# Designing an antibody Fv against an OmpA family protein

The target is an OmpA family protein from Rhodospirillales, possibly a single domain of it: MRLSRRPFLALAGAGLLAACEQQTQPATGMLPPEASVVLRATFAFNSYRLPPGSDAELDALAQAMSSGPQLQLAQFDINGHTDVVGRLGYNMGLSMLRAGAVVDALVSRGVIATRLRPQGFGPLQLLDPANPRSGVNRRVEVVARYA

The starting Fv, with heavy (H:) and light (L:) chains each numbered sequentially: VH: QVQLVQSGAEVKKPGSSVKVSCKASGYTFTSYFMHWVRQAPGQGLEWIGYIYPSDGITEYNQKFKDKATITADESTNTAYMELSSLRSEDTAVYYCARTKRGLDYWGQGTLVTVSS VL: DIQMTQSPSTLSASVGDRVTITCSASSSVNYVHWYQQKPGKAPKLLIYTVDNLESGVPARFSGSGSGTEFTLTISSLQPDDFATYYCHQFSSDSITFGQGTKVEVK

Modelled complex:
Amino acid sequence: MRLSRRPFLALAGAGLLAACEQQTQPATGMLPPEASVVLRATFAFNSYRLPPGSDAELDALAQAMSSGPQLQLAQFDINGHTDVVGRLGYNMGLSMLRAGAVVDALVSRGVIATRLRPQGFGPLQLLDPANPRSGVNRRVEVVARYA
Amino acid sequence: QVQLVQSGAEVKKPGSSVKVSCKASGYTFTSYFMHWVRQAPGQGLEWIGYIYPSDGITEYNQKFKDKATITADESTNTAYMELSSLRSEDTAVYYCARTKRGLDYWGQGTLVTVSS
Amino acid sequence: DIQMTQSPSTLSASVGDRVTITCSASSSVNYVHWYQQKPGKAPKLLIYTVDNLESGVPARFSGSGSGTEFTLTISSLQPDDFATYYCHQFSSDSITFGQGTKVEVK
């Protein structure tokens, strides 16, 4: 699991410092800042099967979502993506299936399903637009949202 | 700041061809799909096809696969649609439109009139 | 190909009315987008992916639905809202628009 810097600065060890500052910074009743993470394992071409090696990331993410001090109050967009190869409409569907595979994996790890919104973006939001056919684009991104 | 500026209206005879241009500015042209949509007078919207400019990949509505040819020129940030073997029922306004999550920016439209 | 059927085809309404337009798909689709078009103008994106408001679109517009049934709602119709509205899908193997719904002055 790889998080953006934003609200999970401390997930990889600095999280204790962010948690401490969170206790000393009274807010407007605010939730933690928004965060996103791109799952490291990429999907094989034309597949929505979870990539090999994703279990450890999903375990960590599910635990953070269920009981982590920053994420336990969040809702999540689970955003599936493809490369540009193939028909646009087909890729919209494939990206939705990828998102669904991650949702199912998180629910099986105890995350409440109503906190998870799967979305498929097909090839419309490439991670690497300079290499539109690259496998790095075949990914799922998890985005925290606070109400 | 995103703009799609299309070429001007055309009057054509049946059997001829027309090439409509769509010049993009205000964004990275090569990183977004460009669609073509037509609207015959008094009618609804009809999807023609798209191109991904940096790759050249296209898809066409089956109805238009032998009518329309969609291309792009990365050096001028311009998409093109050529219509061949024009018939009177091809009289319509033709739009280019970029997609990010829907067709979020549209050109002003190009009226193509086909009459004898 | 998936057909998108809008209802009603024409709707007469007054300023202040709540307006609901429906879009029915011939088979399940993942997403619908909504567009507004005024005479002589290009369509304008209002709602993307069912229920997300495009930037600059007034909050009186909202979308909902799933599967084969989708709606666009205008909570309190304003003079600027008399126009034709289209639904649009490309979340399956086809890309199709609804036939349009004209909202006109009662």

All structures and binding effects here are computed, not measured, and may be mistaken.

## Trial 1

Should H:Tyr52Ile + H:Glu59Leu + L:Ser92Ile be considered a predicted gain-of-binding variant? No, it is predicted to lose binding badly. In the starting design, H:Tyr52 in CDR-H2 rests on target Val84, Leu126 and Pro132, H:Glu59 meets target Arg87 and hydrogen-bonds to the Leu88 backbone, and L:Ser92 grazes target Gly89 and Tyr90. The variant cannot be placed reliably. Replacing a ring and two polar groups with aliphatic side chains may remove too much, but no single swap can be blamed.

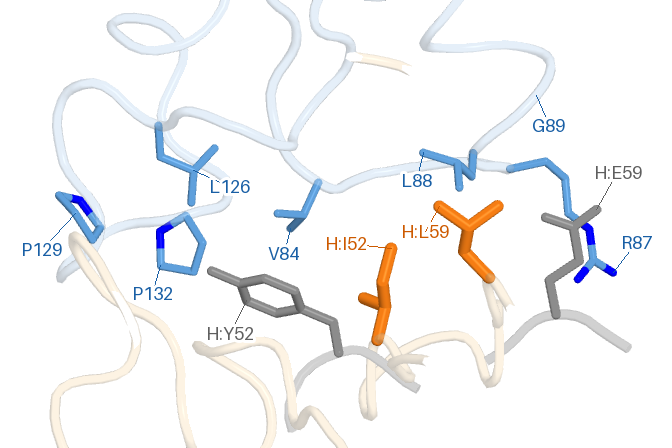
H:Tyr52Ile + H:Glu59Leu near target Val84, Arg87, Leu88 and Pro132, with old side chains gray, new ones orange and target residues blue. Throughout, dashed lines are the polar contacts of just the one model drawn; the text goes by what most predictions agree on, which may be fewer bonds.

## Trial 2

How does predicted affinity change with L:Ser91Lys + L:Ser92His + L:Asp93Leu? It falls sharply. The original CDR-L3 residues lightly brush target Arg87, Gly89, Tyr90 and Met92, and the variant has no dependable binding position. Larger side chains may crowd this loop, and adding lysine while removing aspartate may be unwelcome near target Arg87.

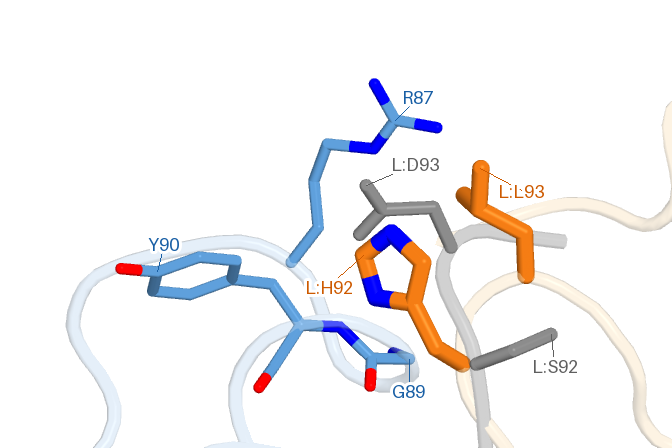
L:Ser92His + L:Asp93Leu beside target Arg87, Gly89 and Tyr90.

## Trial 3

What does L:Asp93Glu do to modelled binding? It leaves binding essentially unchanged. The aspartate only skims target Arg87 and Gly89, and the glutamate makes no lasting contact, so neither seems to contribute much. The starting design remains the current lead.

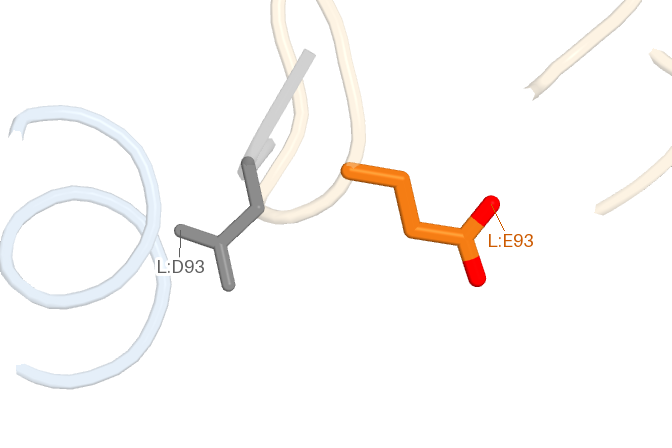
L:Asp93Glu, with the old binder laid onto the new pose and no target residue close enough to draw.

## Trial 4

Is L:Phe90Ile + L:Ser92Asp expected to gain binding? Yes, it is. In CDR-L3, L:Ile90 lies against target Leu88, whereas the phenylalanine met Leu124. L:Asp92 turns a glancing contact into a salt bridge and a backbone hydrogen bond with target Arg87, plus packing against Tyr90. Pairing an acid with that arginine is a plausible source of the gain, though the swaps are not separated. Both enter the current lead.

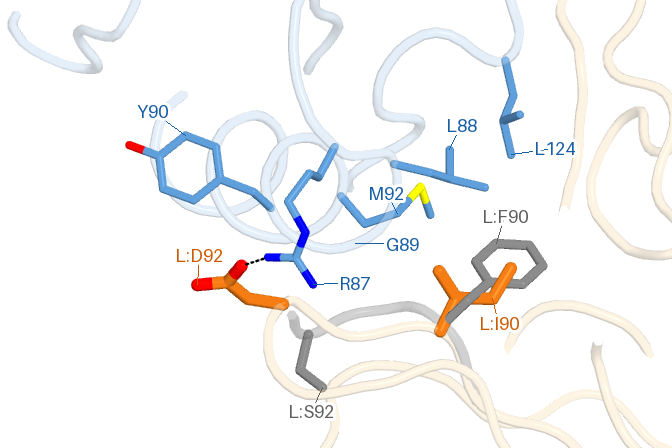
L:Phe90Ile + L:Ser92Asp with target Arg87, Leu88, Tyr90 and Leu124.

## Trial 5

What happens to predicted affinity with H:Phe33Tyr? It rises. This CDR-H1 ring stays on target Pro123 and Leu124 and exchanges Val84 for Leu88. Elsewhere, H:Asp55 gains packing with target Arg133 and L:Asn30 with Met96, while H:Glu59 loses its hydrogen bond to Leu88. The new hydroxyl has no evident bonding partner, so better seating of the ring may be the reason. The swap joins the current lead.

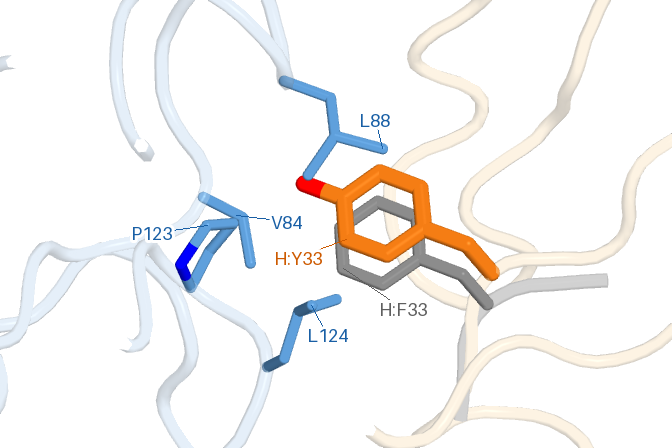
H:Phe33Tyr among target Val84, Leu88, Pro123 and Leu124.

## Trial 6

How does H:Tyr52Lys + H:Ser54Glu + L:Asn30Arg affect computed binding? It impairs it severely. H:Lys52 hydrogen-bonds to the target Val84 backbone but gives up the ring's packing on Val84 and Pro132. H:Glu54 settles against target Pro132, which the serine only grazed, and forms a salt bridge with Arg133. L:Arg30 keeps the contact with target Met96. L:Asp51 gains a salt bridge to target Arg117, but H:Ile57 leaves Val84 and L:Tyr31 shifts its hydrogen bond from Gly120 to Met92. The new charge pairs apparently cannot repay what is lost.

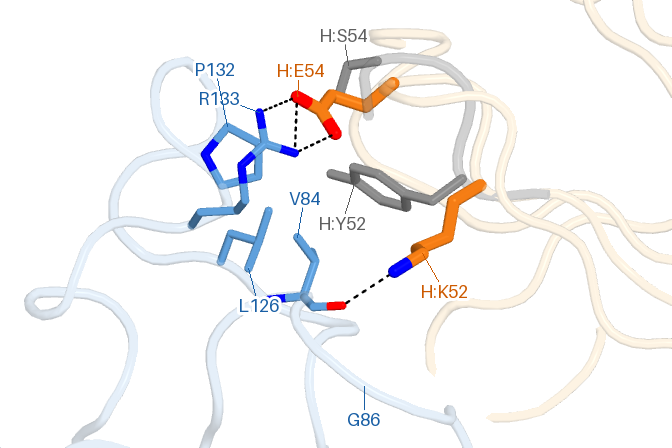
H:Tyr52Lys + H:Ser54Glu near target Val84, Pro132 and Arg133.

## Trial 7

Does H:Ile57Tyr + L:Tyr31Asn + L:Asp51Ser count as a predicted gain-of-binding variant? Yes, it gains binding in the model. H:Tyr57 covers target Gly86, whereas the isoleucine met Val84. In CDR-L1, the smaller L:Asn31 lets go of target Met96 but keeps Met92 and the hydrogen bond to the Gly120 backbone. L:Ser51 in CDR-L2 hydrogen-bonds to target Arg117, where the aspartate had no stable partner.

Nearby, L:Tyr48, L:Thr49 and L:Asn52 engage target Phe121, Gln119 and Arg117 respectively, although the heavy chain loses some packing on Arg87, Phe121 and Arg133. A smaller residue at L:31 may let the light chain approach the target's strand, but the credit cannot be divided. All three swaps pass into the current lead.

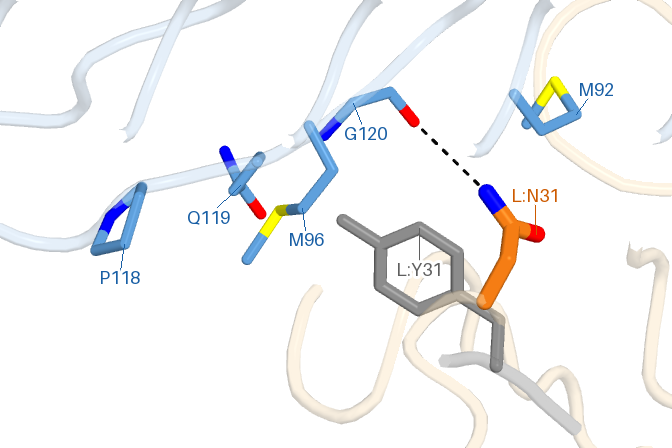
L:Tyr31Asn with target Met92, Met96, Gln119 and Gly120.

## Trial 8

Which way does predicted affinity move with H:Tyr33Asn? It drops steeply. The tyrosine sits against target Leu88, Pro123 and Leu124, and with asparagine the complex becomes uncertain. A short, polar amide is probably a poor match for this hydrophobic patch.

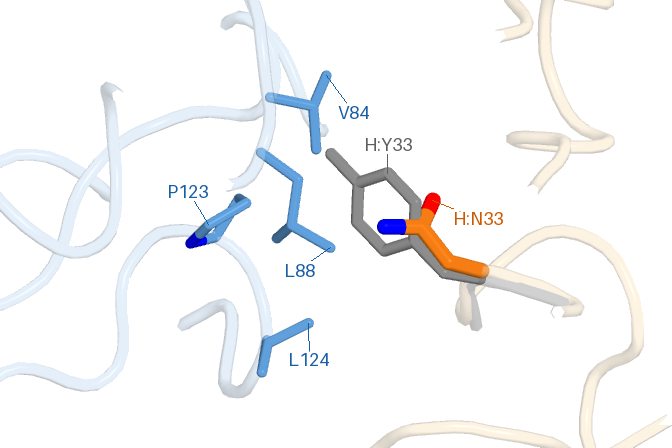
H:Tyr33Asn near target Leu88, Pro123 and Leu124, with the variant laid onto the earlier design's pose.

## Trial 9

What is H:Tyr33Val predicted to do to binding? It greatly impairs it. Again, no trustworthy placement replaces the ring's contacts with target Leu88, Pro123 and Leu124. Since valine is nonpolar, hydrophobicity alone seems insufficient, and the site probably needs a ring's reach and breadth.

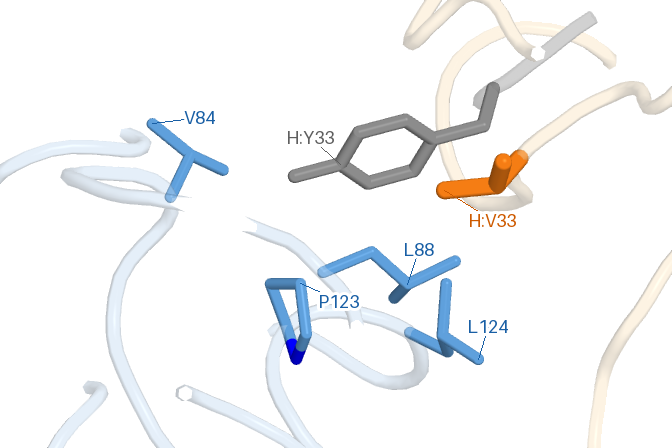
H:Tyr33Val near target Val84, Leu88, Pro123 and Leu124.

## Trial 10

Should H:Tyr52Phe + L:Tyr48Asn + L:Ser91Thr be expected to gain binding? No, it is predicted to lose binding. H:Phe52 keeps target Val84 and adds Pro132, and L:Thr91 brushes Gly89 just as the serine did. The framework residue L:48 loses its hold on target Phe121, which H:Arg101 picks up, and both L:Asn31 and L:Ile90 leave Met92. This lost light-chain packing is a likely cause, though unproven.

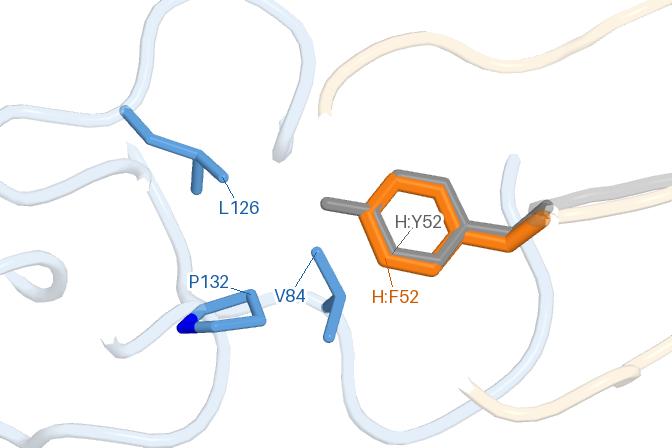
H:Tyr52Phe beside target Val84, Leu126 and Pro132.

## Trial 11

How does predicted affinity respond to L:Tyr48Phe + L:Thr49Ser? It holds steady. L:Phe48 still meets target Phe121, suggesting that the ring matters more than the hydroxyl. L:Ser49 only skims target Gln119, where the threonine packed, at little apparent cost. The current lead is unchanged.

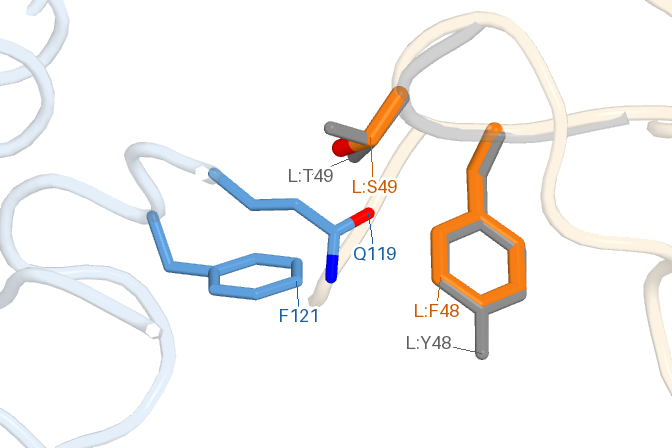
L:Tyr48Phe + L:Thr49Ser with target Gln119 and Phe121.

## Trial 12

What does H:Tyr52Ile + H:Lys100Tyr do to modelled binding? It weakens it drastically. H:Ile52 meets target Gly86 instead of Val84. In CDR-H3, H:Tyr100 presses on target Leu126 and Pro129, whereas the lysine grazed Leu124 and Gln125. The binder shifts, gaining some contacts but pulling H:Tyr33 off target Leu124, L:Asn30 off Met96 and L:Tyr48 off Phe121. Either the added bulk or the missing ring could cause that displacement.

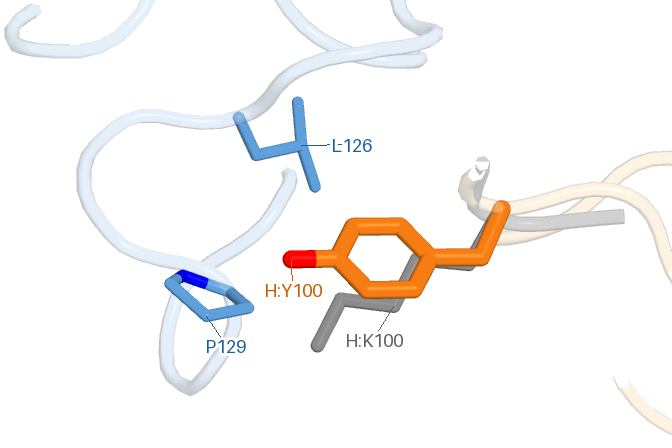
H:Lys100Tyr near target Leu126 and Pro129, with the old binder laid onto the new pose.

## Trial 13

Is H:Tyr50Phe a predicted gain-of-binding variant? No, the computed effect is neutral. This CDR-H2 ring stays on target Leu88 but loses its hydrogen bond to that residue's backbone. H:Glu59 takes up such a bond and H:Lys100 gains one to target Gln125, which may compensate. The current lead keeps its tyrosine.

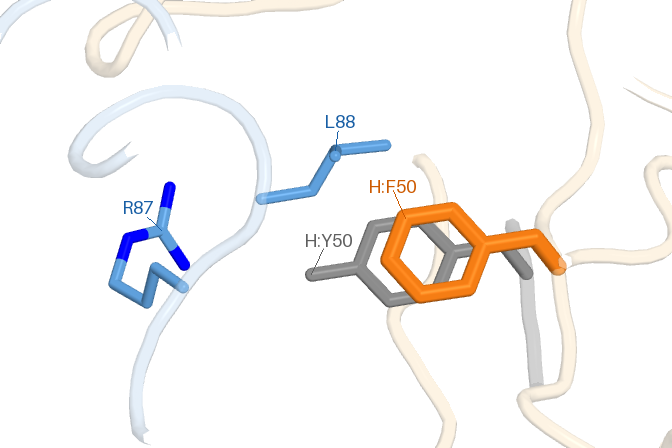
H:Tyr50Phe beside target Arg87 and Leu88.

## Trial 14

What change in predicted affinity follows H:Tyr57Asp + L:Asn31Phe? It falls a long way. H:Asp57 scarcely reaches target Gly86, which the ring covered. L:Phe31 keeps target Met92 but cannot donate the hydrogen bond to Gly120. The light chain also loses contacts with target Arg117, Gln119 and Phe121, consistent with a bulky L:31 holding it away from the strand.

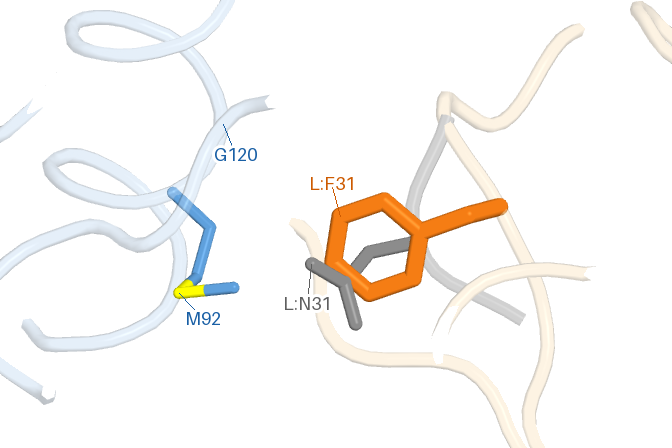
L:Asn31Phe with target Met92 and Gly120.

## Trial 15

How does H:Tyr57Asp + L:Asn31Phe + L:Asp92Ser affect expected binding? It impairs it heavily. Contact with target Gly86 and the bond to Gly120 disappear, along with light-chain packing on Met96, Gln119 and Phe121. L:Ser92 keeps target Tyr90 and its backbone bond to Arg87, but loses the salt bridge and a backbone bond to Gly89. The other two swaps already fare badly together, so the serine's own cost is unclear.

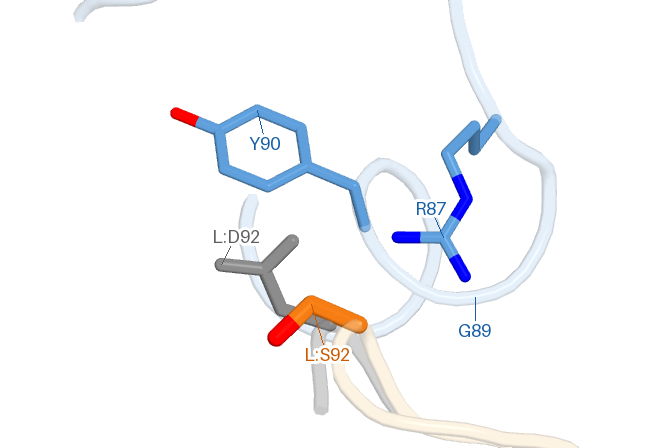
L:Asp92Ser beside target Arg87, Gly89 and Tyr90.

## Trial 16

Does L:Tyr48Val + L:Asp92Asn gain binding in the prediction? No, it loses binding. L:Val48 falls short of target Phe121, and neighboring contacts with Arg117 and Gln119 lapse. L:Asn92 retains the aspartate's backbone bonds and packing but replaces the salt bridge to target Arg87 with a hydrogen bond. The missing ring, the missing charge or both could be responsible.

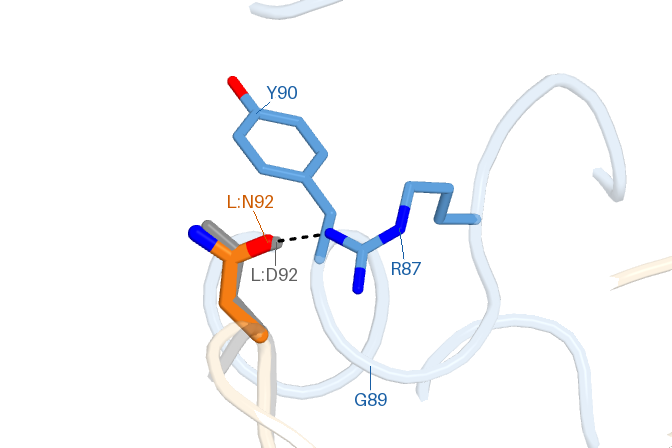
L:Asp92Asn beside target Arg87, Gly89 and Tyr90.

## Trial 17

Where does predicted affinity go with L:Asn30Ile + L:Asn31Glu + L:Tyr48Phe? It falls. L:Ile30 stays on target Met96 and L:Glu31 on Met92, but the hydrogen bond from L:31 to Gly120 is gone. L:Phe48 loses target Phe121, and contacts with Arg117 and Gln119 fade, although H:Arg101 engages Gly120 and Phe121. Because L:Phe48 is tolerated in trial 11, suspicion falls on the CDR-L1 swaps, especially a carboxylate that cannot donate to a backbone carbonyl.

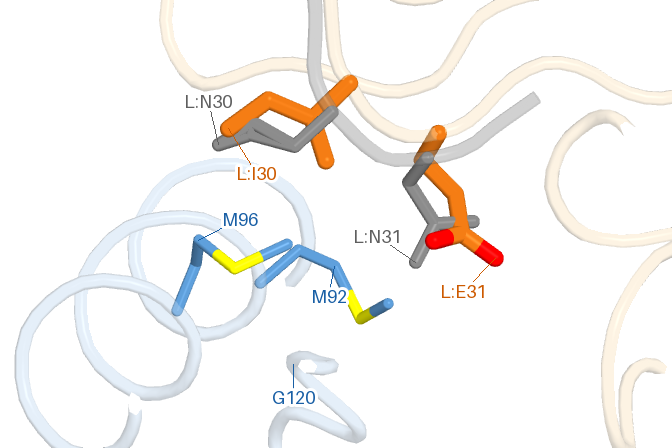
L:Asn30Ile + L:Asn31Glu with target Met92, Met96 and Gly120.

## What this target wants from a binder

The best design comes from trial 7 and carries H:Phe33Tyr + H:Ile57Tyr + L:Tyr31Asn + L:Asp51Ser + L:Phe90Ile + L:Ser92Asp. It is predicted to bind far better than the start, through a confidently modelled interface.

Its sequence is: VH: QVQLVQSGAEVKKPGSSVKVSCKASGYTFTSYYMHWVRQAPGQGLEWIGYIYPSDGYTEYNQKFKDKATITADESTNTAYMELSSLRSEDTAVYYCARTKRGLDYWGQGTLVTVSS VL: DIQMTQSPSTLSASVGDRVTITCSASSSVNNVHWYQQKPGKAPKLLIYTVSNLESGVPARFSGSGSGTEFTLTISSLQPDDFATYYCHQISDDSITFGQGTKVEVK

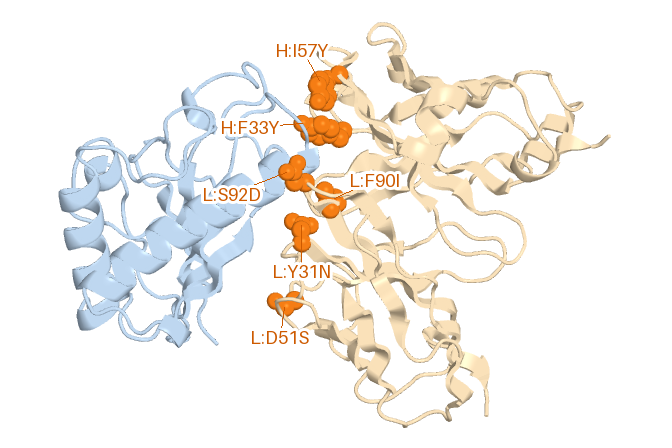
The final complex, with the target pale blue, the binder pale orange and side chains that differ from the start as orange spheres.

On the heavy chain, the predictions most clearly favor a ring at H:33, preferably tyrosine, against target Leu88, Pro123 and Leu124. Either tyrosine or phenylalanine serves at H:50 on target Leu88. Rings also appear to suit H:52 on target Val84 and H:57 over Gly86, though these are changed only in combinations.

On the light chain, with the same caveat, they favor an acid at L:92 facing target Arg87, isoleucine at L:90 against Leu88 and Met92, and a ring at L:48 on Phe121. A compact hydrogen-bond donor suits L:31 beside target Gly120, as do small polar residues at L:51 and L:52 along Arg117 and Gln119.

The predictions argue against shrinking these rings, crowding L:91 to L:93, placing phenylalanine or glutamate at L:31, and trading established packing for extra charge pairs.